The target is a bacterial 5-carboxymethyl-2-hydroxymuconate Delta-isomerase.

Target sequence: MPHLTFEYTVGHQPKIAFDELFARMHTVLAEVGRIEIGNCKSRATELKQFYIGDGAGESGFVHLEVRFLEGRSAGKKREIGLSLLELVRGCYAADVEASNVQITVEVRDIERAMYFKVPELGGDDR

Starting nanobody, numbered sequentially along the chain: QVQLVESGGGLAQAGGSLRLSCAASGRTFSAYDMAWFRQPPGKEREFVAAGNAIKGKTYYADSVKGRFTISRDNAKNTVYLQMNSLKPEDTAVYYCAASGGGSIRSPSNVQYWGQGTQVTVSS

The predicted pose of the binder on its target:
Amino acid sequence: MPHLTFEYTVGHQPKIAFDELFARMHTVLAEVGRIEIGNCKSRATELKQFYIGDGAGESGFVHLEVRFLEGRSAGKKREIGLSLLELVRGCYAADVEASNVQITVEVRDIERAMYFKVPELGGDDR
Amino acid sequence: QVQLVESGGGLAQAGGSLRLSCAASGRTFSAYDMAWFRQPPGKEREFVAAGNAIKGKTYYADSVKGRFTISRDNAKNTVYLQMNSLKPEDTAVYYCAASGGGSIRSPSNVQYWGQGTQVTVSS
């Protein structure tokens, strides 16, 4: 159920391989969010076409959107978002120090009634 | 935020053993690579050992390979350094380190440092 979408501007890929980054993010979701790792799906997209503000700077950006089924408290969602932000910052420590990249994380609910999947196996829909 | 606290340092005889512990506080310890560095008297901080959080692979400096073992216990939020066959050259302040986003073998990629624990090996 959880879907992670990692977008980054060309030239601002993380310092670790994406399969390792996503595995760490899924571990955060499992431990902080009590999400089953087997339900997590992550993808990354390099952005070759982008524009920031008025176009004056040479910085890039990274945006992580995390979506999972509704039902967690605002406090839990905040904890998840901050934990993921901390991981992503670690992948960009030098770029953040130099103000070369802006990093954002957004946590969103999936409305359960509007989420459809195959297979429809019961039990572990977290 | 991760806070790291080392313990287990002290005085040992050459040929002896010590076990260092590093207790981590905070959520997500399992998502972070953990490492040990050391700073010998009058020298730069140097890499000792690391463990990859996800794949479990371990790495050792050549000077400690075969003598030191890094391990972790995620249930206890603790990483260990078992130091066997100690030599006077192992005398240093030992630092626990954590990183989620880069090769932890370089000090510049470390996100969190412990305070350090003194290890002294006498001949």

Every structure and every effect reported here was computed from a prediction of the complex, and none was measured.

## Mutant 1: G100N

G100, in the nanobody's CDR3, lay in faint contact with the target's I16, R24, L87 and C91. Changing it to asparagine was predicted to be strongly deleterious, and the mutant could not be placed on the target with confidence. A polar amide may have been too large for this mostly nonpolar spot.

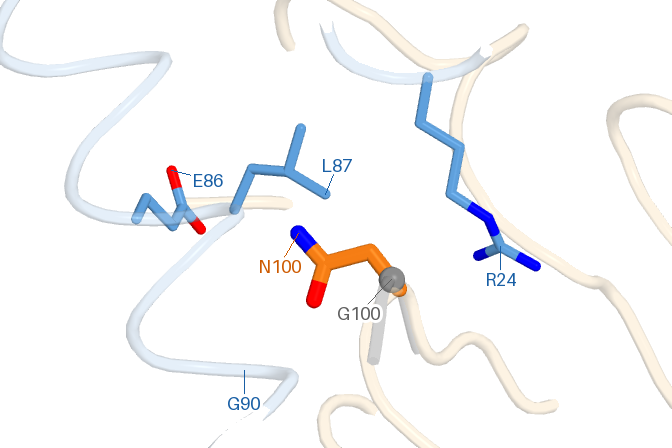
G100N near the target's R24, E86, L87 and G90, with the old side chain in gray, the new one in orange and target residues in blue. The close-ups each come from a single predicted structure, whose polar contacts are dashed; only those that persist from model to model count as bonds in the text.

## Mutant 2: T28M

T28, in CDR1, rested against the target's V28. Methionine here was predicted to be neutral, and the parent sequence was kept. M28 lay against target S83 instead, while the binder's R27 gained contact with target E79 and its A31 stopped packing against target R24. These exchanges apparently balanced out.

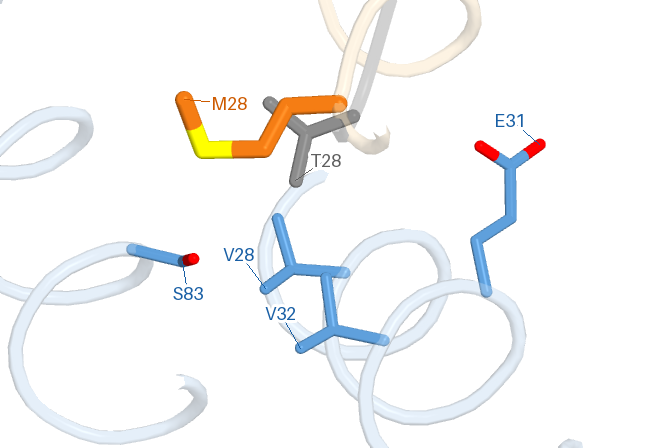
T28M with the target's V28, E31, V32 and S83.

## Mutant 3: D33A

D33, in CDR1, formed a salt bridge with the target's R24, although it also sat near the like charge of target E20. The alanine mutant was expected to have greatly reduced affinity, and no reliable pose emerged. Losing the salt bridge probably cost far more than was gained by relieving the repulsion.

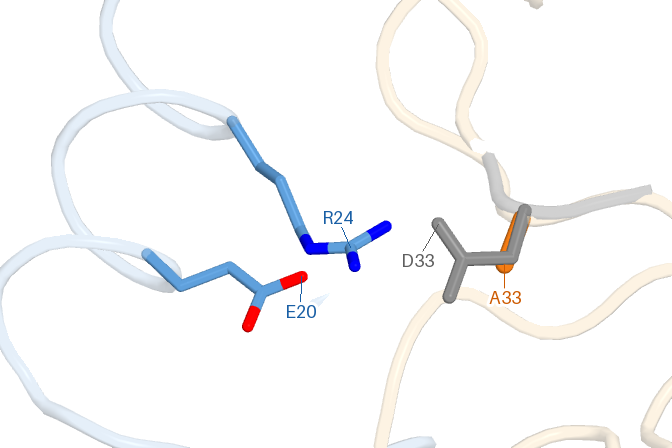
D33A laid onto the parent's pose, beside the target's E20 and R24.

## Mutant 4: T28D+G101P

This mutant altered T28, which contacted the target's V28, and G101 in CDR3, which grazed target K15, I16, G90 and C91. The pair was computed to be highly unfavorable, leaving the binding mode uncertain. Aspartate puts a charge beside a nonpolar residue and proline restricts the backbone, so either edit could have been responsible.

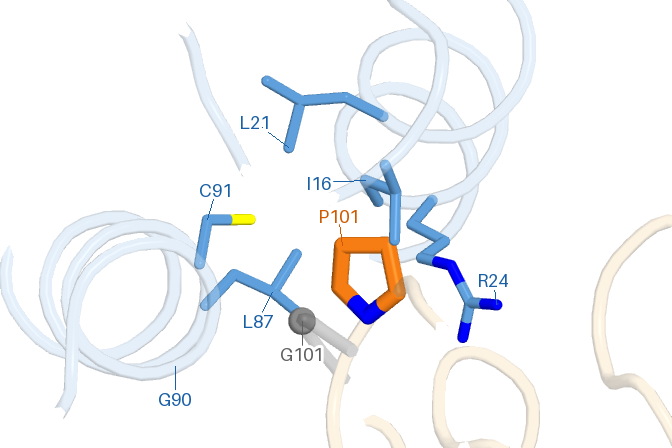
G101P laid onto the parent's pose, near the target's I16, R24, L87, G90 and C91.

## Mutant 5: D33F

Here an aromatic ring replaced D33, the salt-bridge partner of the target's R24. The edit was predicted to weaken binding severely, again without a dependable pose. Since a large nonpolar side chain served no better than a small one, the position seemed to need a polar partner for the arginine.

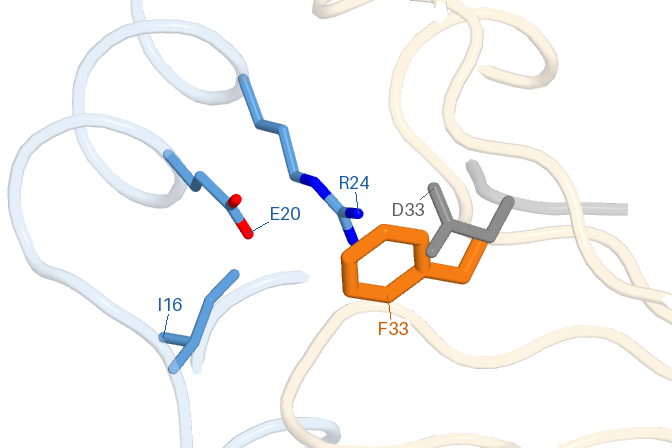
D33F with the target's I16, E20 and R24.

## Mutant 6: K57T+G100A

K57, in CDR2, had no consistent contact with the target, and G100 only brushed target I16, R24, L87 and C91. Together the edits were expected to enhance affinity, and this mutant became the parent sequence.

T57 made no lasting contact either, whereas A100 packed against target L87. A methyl group could plausibly fill a small nonpolar gap there, although this mutant alone could not separate the two edits.

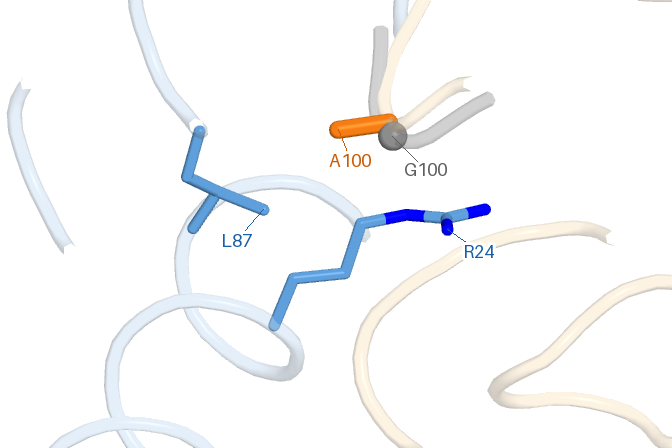
G100A beside the target's R24 and L87.

## Mutant 7: Y32D+G102P

Y32, in CDR1, lay against the target's L87, and G102, in CDR3, was at the edge of contact with target K15 and I16. A large loss of affinity was predicted for the double mutant, whose position on the target was unresolved. Exchanging a ring for a charge beside the leucine may have been costly, as may stiffening the glycine-rich loop.

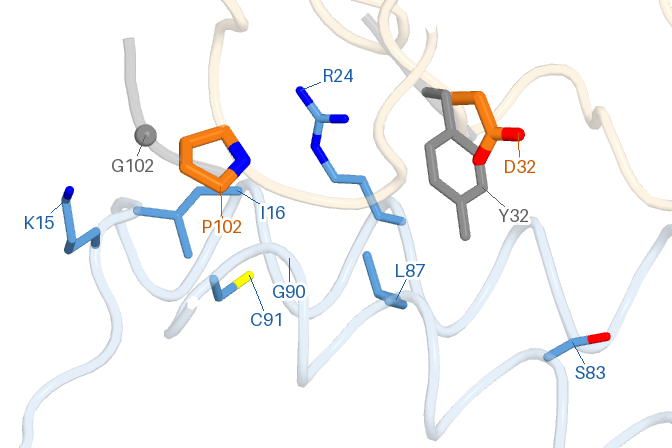
Y32D+G102P with the target's K15, I16, R24, L87 and C91.

## Mutant 8: Y32H+G101L

The edits fell on Y32, which packed against the target's L87, and G101, which lightly touched target I16, G90 and C91. This combination was computed to be unfavorable.

H32 left L87 and only skimmed target R24, while L101 met target C91. The binder's R27 and T28 gained contacts with target L82 and S83, and A100 formed a backbone hydrogen bond to target R24. However, the binder's A31 lost its packing on target T27, and both D33 and N52 drew away from target E20, breaking the N52 hydrogen bond. The nanobody appeared to have shifted, though either edit might have caused this.

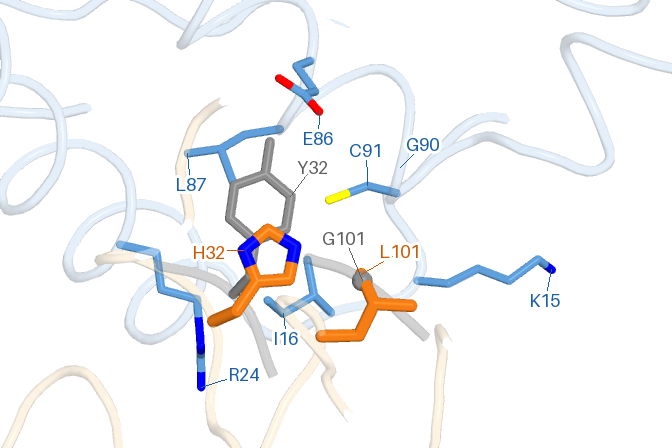
Y32H+G101L with the target's R24, L87, G90 and C91.

## Mutant 9: A100R

The methyl group of A100 sat against the target's L87. Arginine in its place was predicted to be strongly deleterious and gave no trustworthy pose. Like asparagine, it probably overfilled the space, and it would also have brought a positive charge close to target R24.

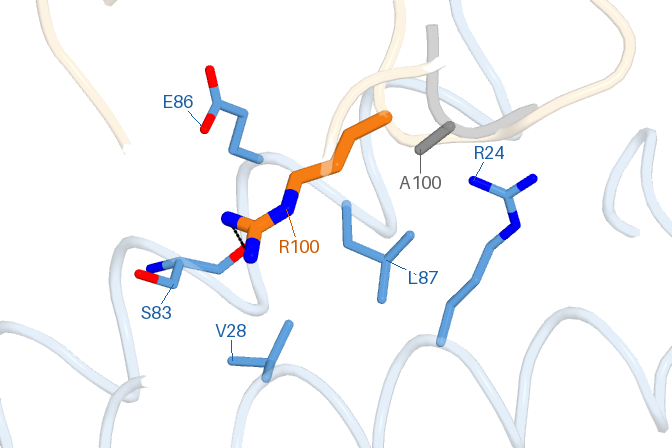
A100R among the target's R24, V28, S83, E86 and L87.

## Mutant 10: R27K

In the parent sequence, R27 of CDR1 leaned on the target's E86. Lysine was expected to leave affinity essentially unchanged and was not adopted. K27 formed a salt bridge with target E79 but also approached the positive target K76. Attraction and repulsion may have offset each other, and either long basic side chain seemed acceptable.

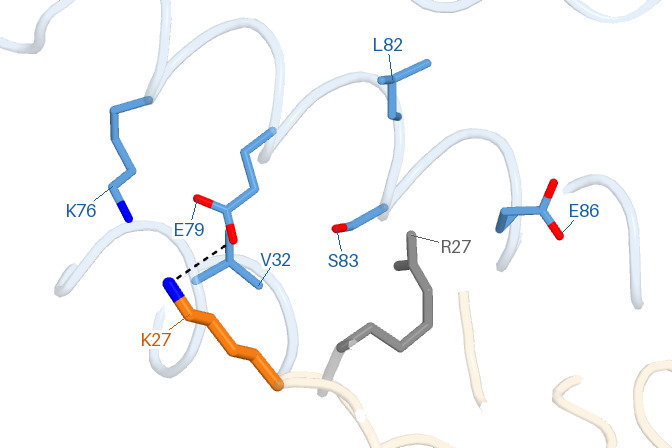
R27K with the target's K76, E79, S83 and E86.

## Mutant 11: N109D

N109, in CDR3, was hydrogen-bonded to the target's K15. The change to aspartate was predicted to strengthen binding, and it joined K57T+G100A in the parent sequence. D109 made only marginal contact with K15, so the contacts did not explain the gain. Longer-range attraction between the new negative charge and the lysine was one possibility.

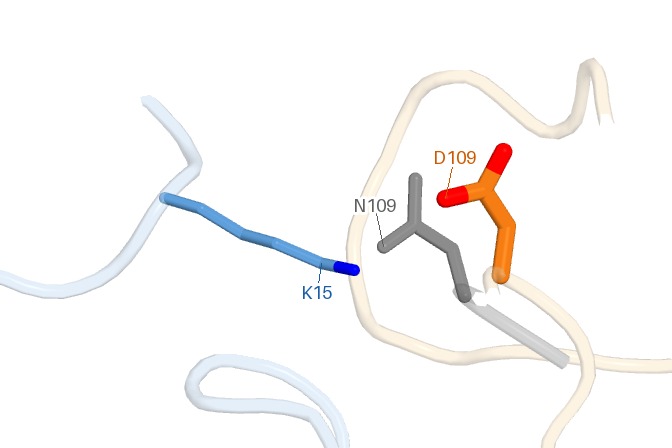
N109D beside the target's K15.

## Mutant 12: S99Y+Y112N

Both positions lay in CDR3, where S99 was loosely in contact with the target's R24 and G90, and Y112 donated a hydrogen bond to target E86. The two edits were expected to reduce affinity.

Y99 did little more than graze R24, and N112 had no stable contact. The binder's Y32 gained a hydrogen bond to the backbone of target L87, while A100 moved from L87 to target G90. Asparagine was probably too short to reach E86, but the added bulk at position 99 could also have contributed.

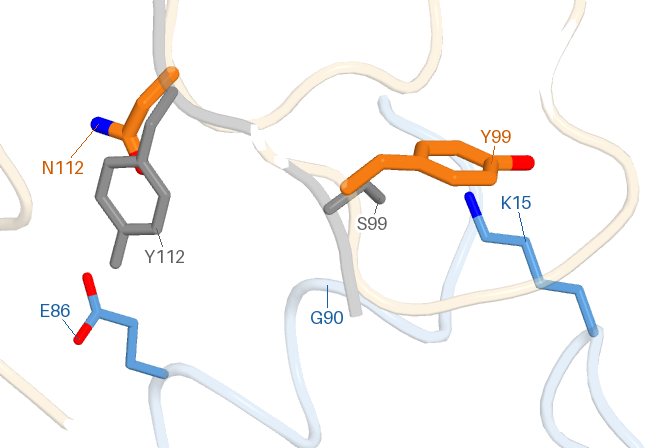
S99Y+Y112N with the target's K15, E86 and G90.

## Mutant 13: T57K

This edit restored the original lysine in place of T57, which had no regular partner on the target. The effect was predicted to be neutral, and the parent sequence kept threonine. K57 likewise made no steady contact. The reversion suggested that G100A had supplied the predicted gain in mutant 6.

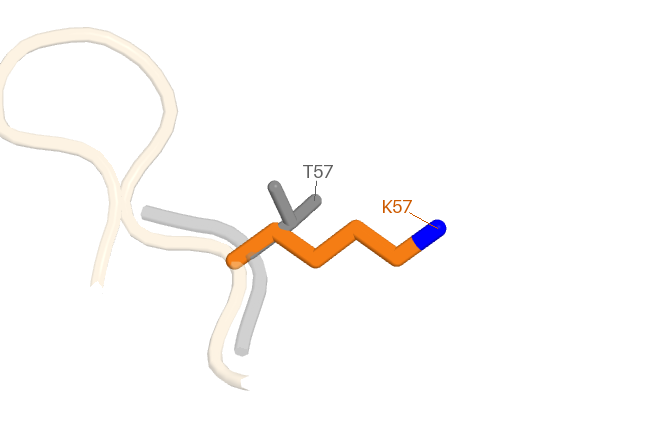
T57K, with no target residue close enough to be drawn.

## Mutant 14: N52P

N52, in CDR2, made a hydrogen bond to the target's E20. Proline was computed to be very unfavorable.

P52 had no persistent contact, and the binder's Y32 came off target L87. Its R27 moved away from target K76 and onto S83, while its T28 met target E31. Proline cannot donate a hydrogen bond and may also have distorted CDR2, which would account for changes so far from the edit.

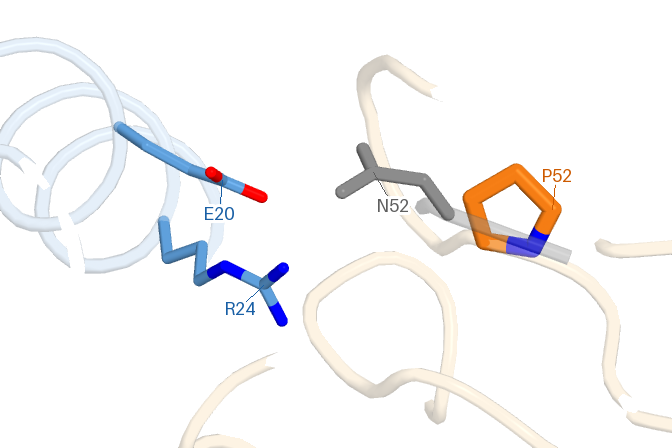
N52P beside the target's E20 and R24.

## Mutant 15: G101L

Leucine was now introduced alone at G101, which lay just within reach of the target's K15, I16, G90 and C91. Little change in affinity was predicted, and glycine was retained.

L101 packed against K15 and C91, A100 gained contact with G90, and the binder's R27 no longer lay near target K76. The extra contacts thus brought no clear benefit. Because leucine was tolerated, the predicted loss in mutant 8 more likely arose from Y32H or from the combination.

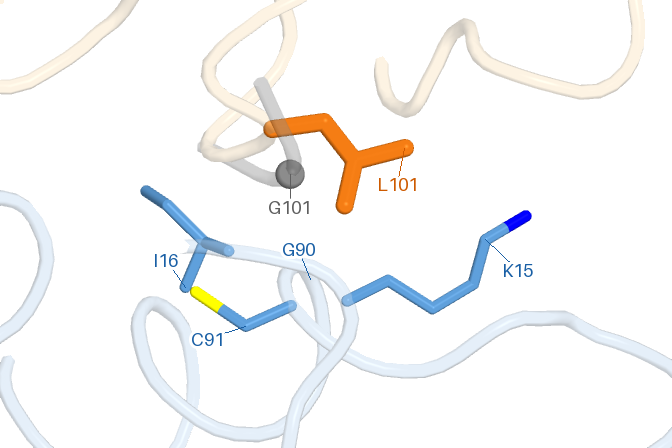
G101L with the target's K15, I16, G90 and C91.

## Mutant 16: S30N

In the parent sequence, S30 of CDR1 touched the target's E31 without a hydrogen bond. Asparagine was predicted to be beneficial, and the edit was carried forward. N30 kept the packing and added a hydrogen bond to E31. Serine had made such a bond in the starting design, but the longer amide may have reached the carboxylate more readily.

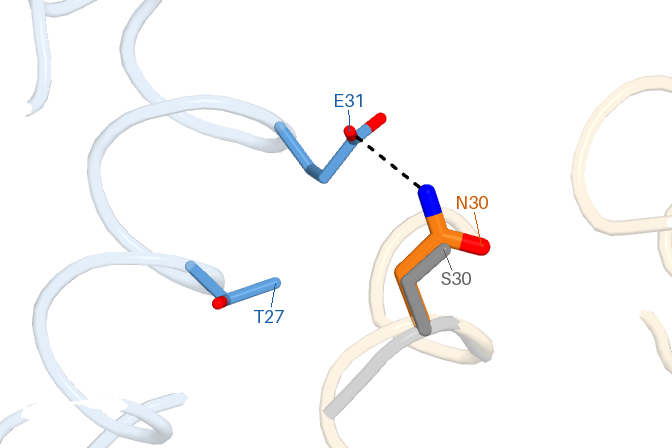
S30N beside the target's T27 and E31.

## Mutant 17: G101Y

G101 still made only glancing contact with the target's K15, I16, G90 and C91. Tyrosine here was predicted to weaken binding. Y101 lay against target K15 and A93, without the packing on C91 that leucine had achieved. The rigid ring may have fitted less easily than leucine into the space beside the loop.

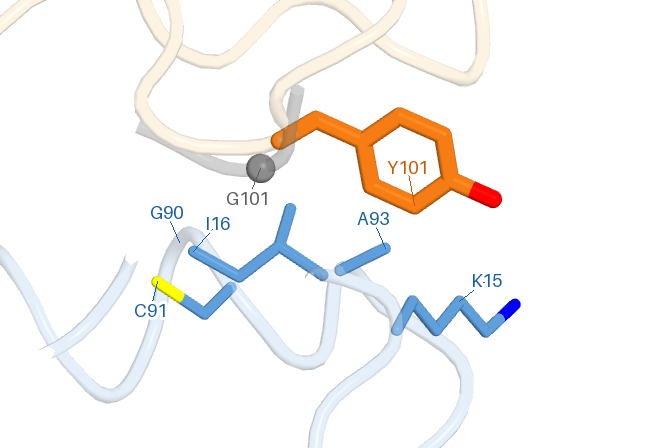
G101Y with the target's K15, I16, G90, C91 and A93.

## Mutant 18: D33N+A100S

Two conservative edits were combined, at D33, which paired with the target's R24 near E20, and at A100, which packed against target L87. The mutant was expected to have reduced affinity and was set aside.

N33 kept a hydrogen bond to R24 in place of the salt bridge. S100 still contacted L87 and hydrogen-bonded to its backbone, and the binder's G102 formed a main-chain hydrogen bond with target K15. The new bonds may not have repaid the lost charge pair, although a cost from the serine itself could not be excluded.

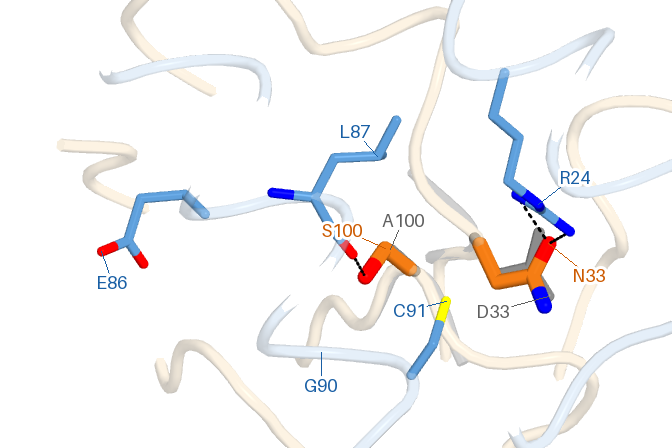
D33N+A100S with the target's R24, E86, L87, G90 and C91.

## The resulting design

The best design overall was mutant 16, carrying S30N+K57T+G100A+N109D. It was predicted to bind much more strongly than the starting nanobody, with moderate confidence in the modelled interface.

Final sequence: QVQLVESGGGLAQAGGSLRLSCAASGRTFNAYDMAWFRQPPGKEREFVAAGNAIKGTTYYADSVKGRFTISRDNAKNTVYLQMNSLKPEDTAVYYCAASAGGSIRSPSDVQYWGQGTQVTVSS

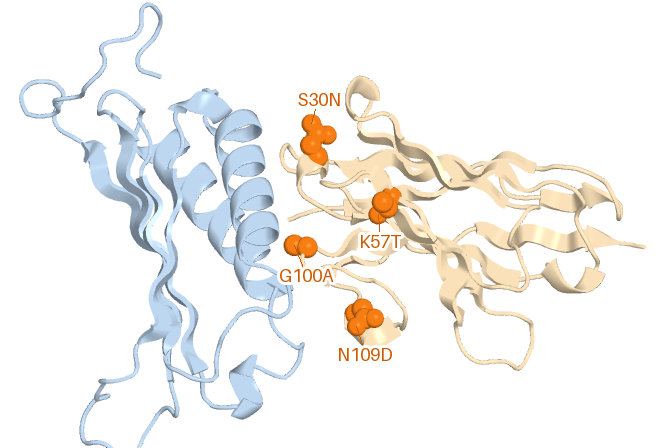
The whole final complex, with the target in pale blue, the binder in pale orange and the side chains that differ from the start as orange spheres.

## What the target wants from a binder

Along the helix bearing the target's E20, R24 and E31, the predictions favored matched polar partners. These were an aspartate at binder position 33 for R24 and asparagines at 52 and 30 to donate hydrogen bonds to E20 and E31. The binder's T28, A31 and I54 added packing along this helix, and the backbone of A31 also bonded to R24.

On the helix bearing the target's E86 and L87, the predictions favored alanine at binder position 100, whose single methyl group met L87. They also supported keeping Y32 against L87 and Y112 bonded to E86, though these tyrosines were changed only in double mutants. The binder's Q111, never edited, contacted the E86 backbone and G90. Near target K15, aspartate was preferred to asparagine at binder position 109.

There was latitude for lysine at binder positions 27 and 57, methionine at 28 and leucine at 101, none with a clear gain. The predictions argued against nonpolar residues at 33, larger polar or charged ones at 100, tyrosine at 101 and proline at 52. Both double mutants with proline in the glycine run of CDR3 also fared badly. Overall, the models favored small edits that preserved the existing polar pairs, and additional contacts alone did not ensure a better design.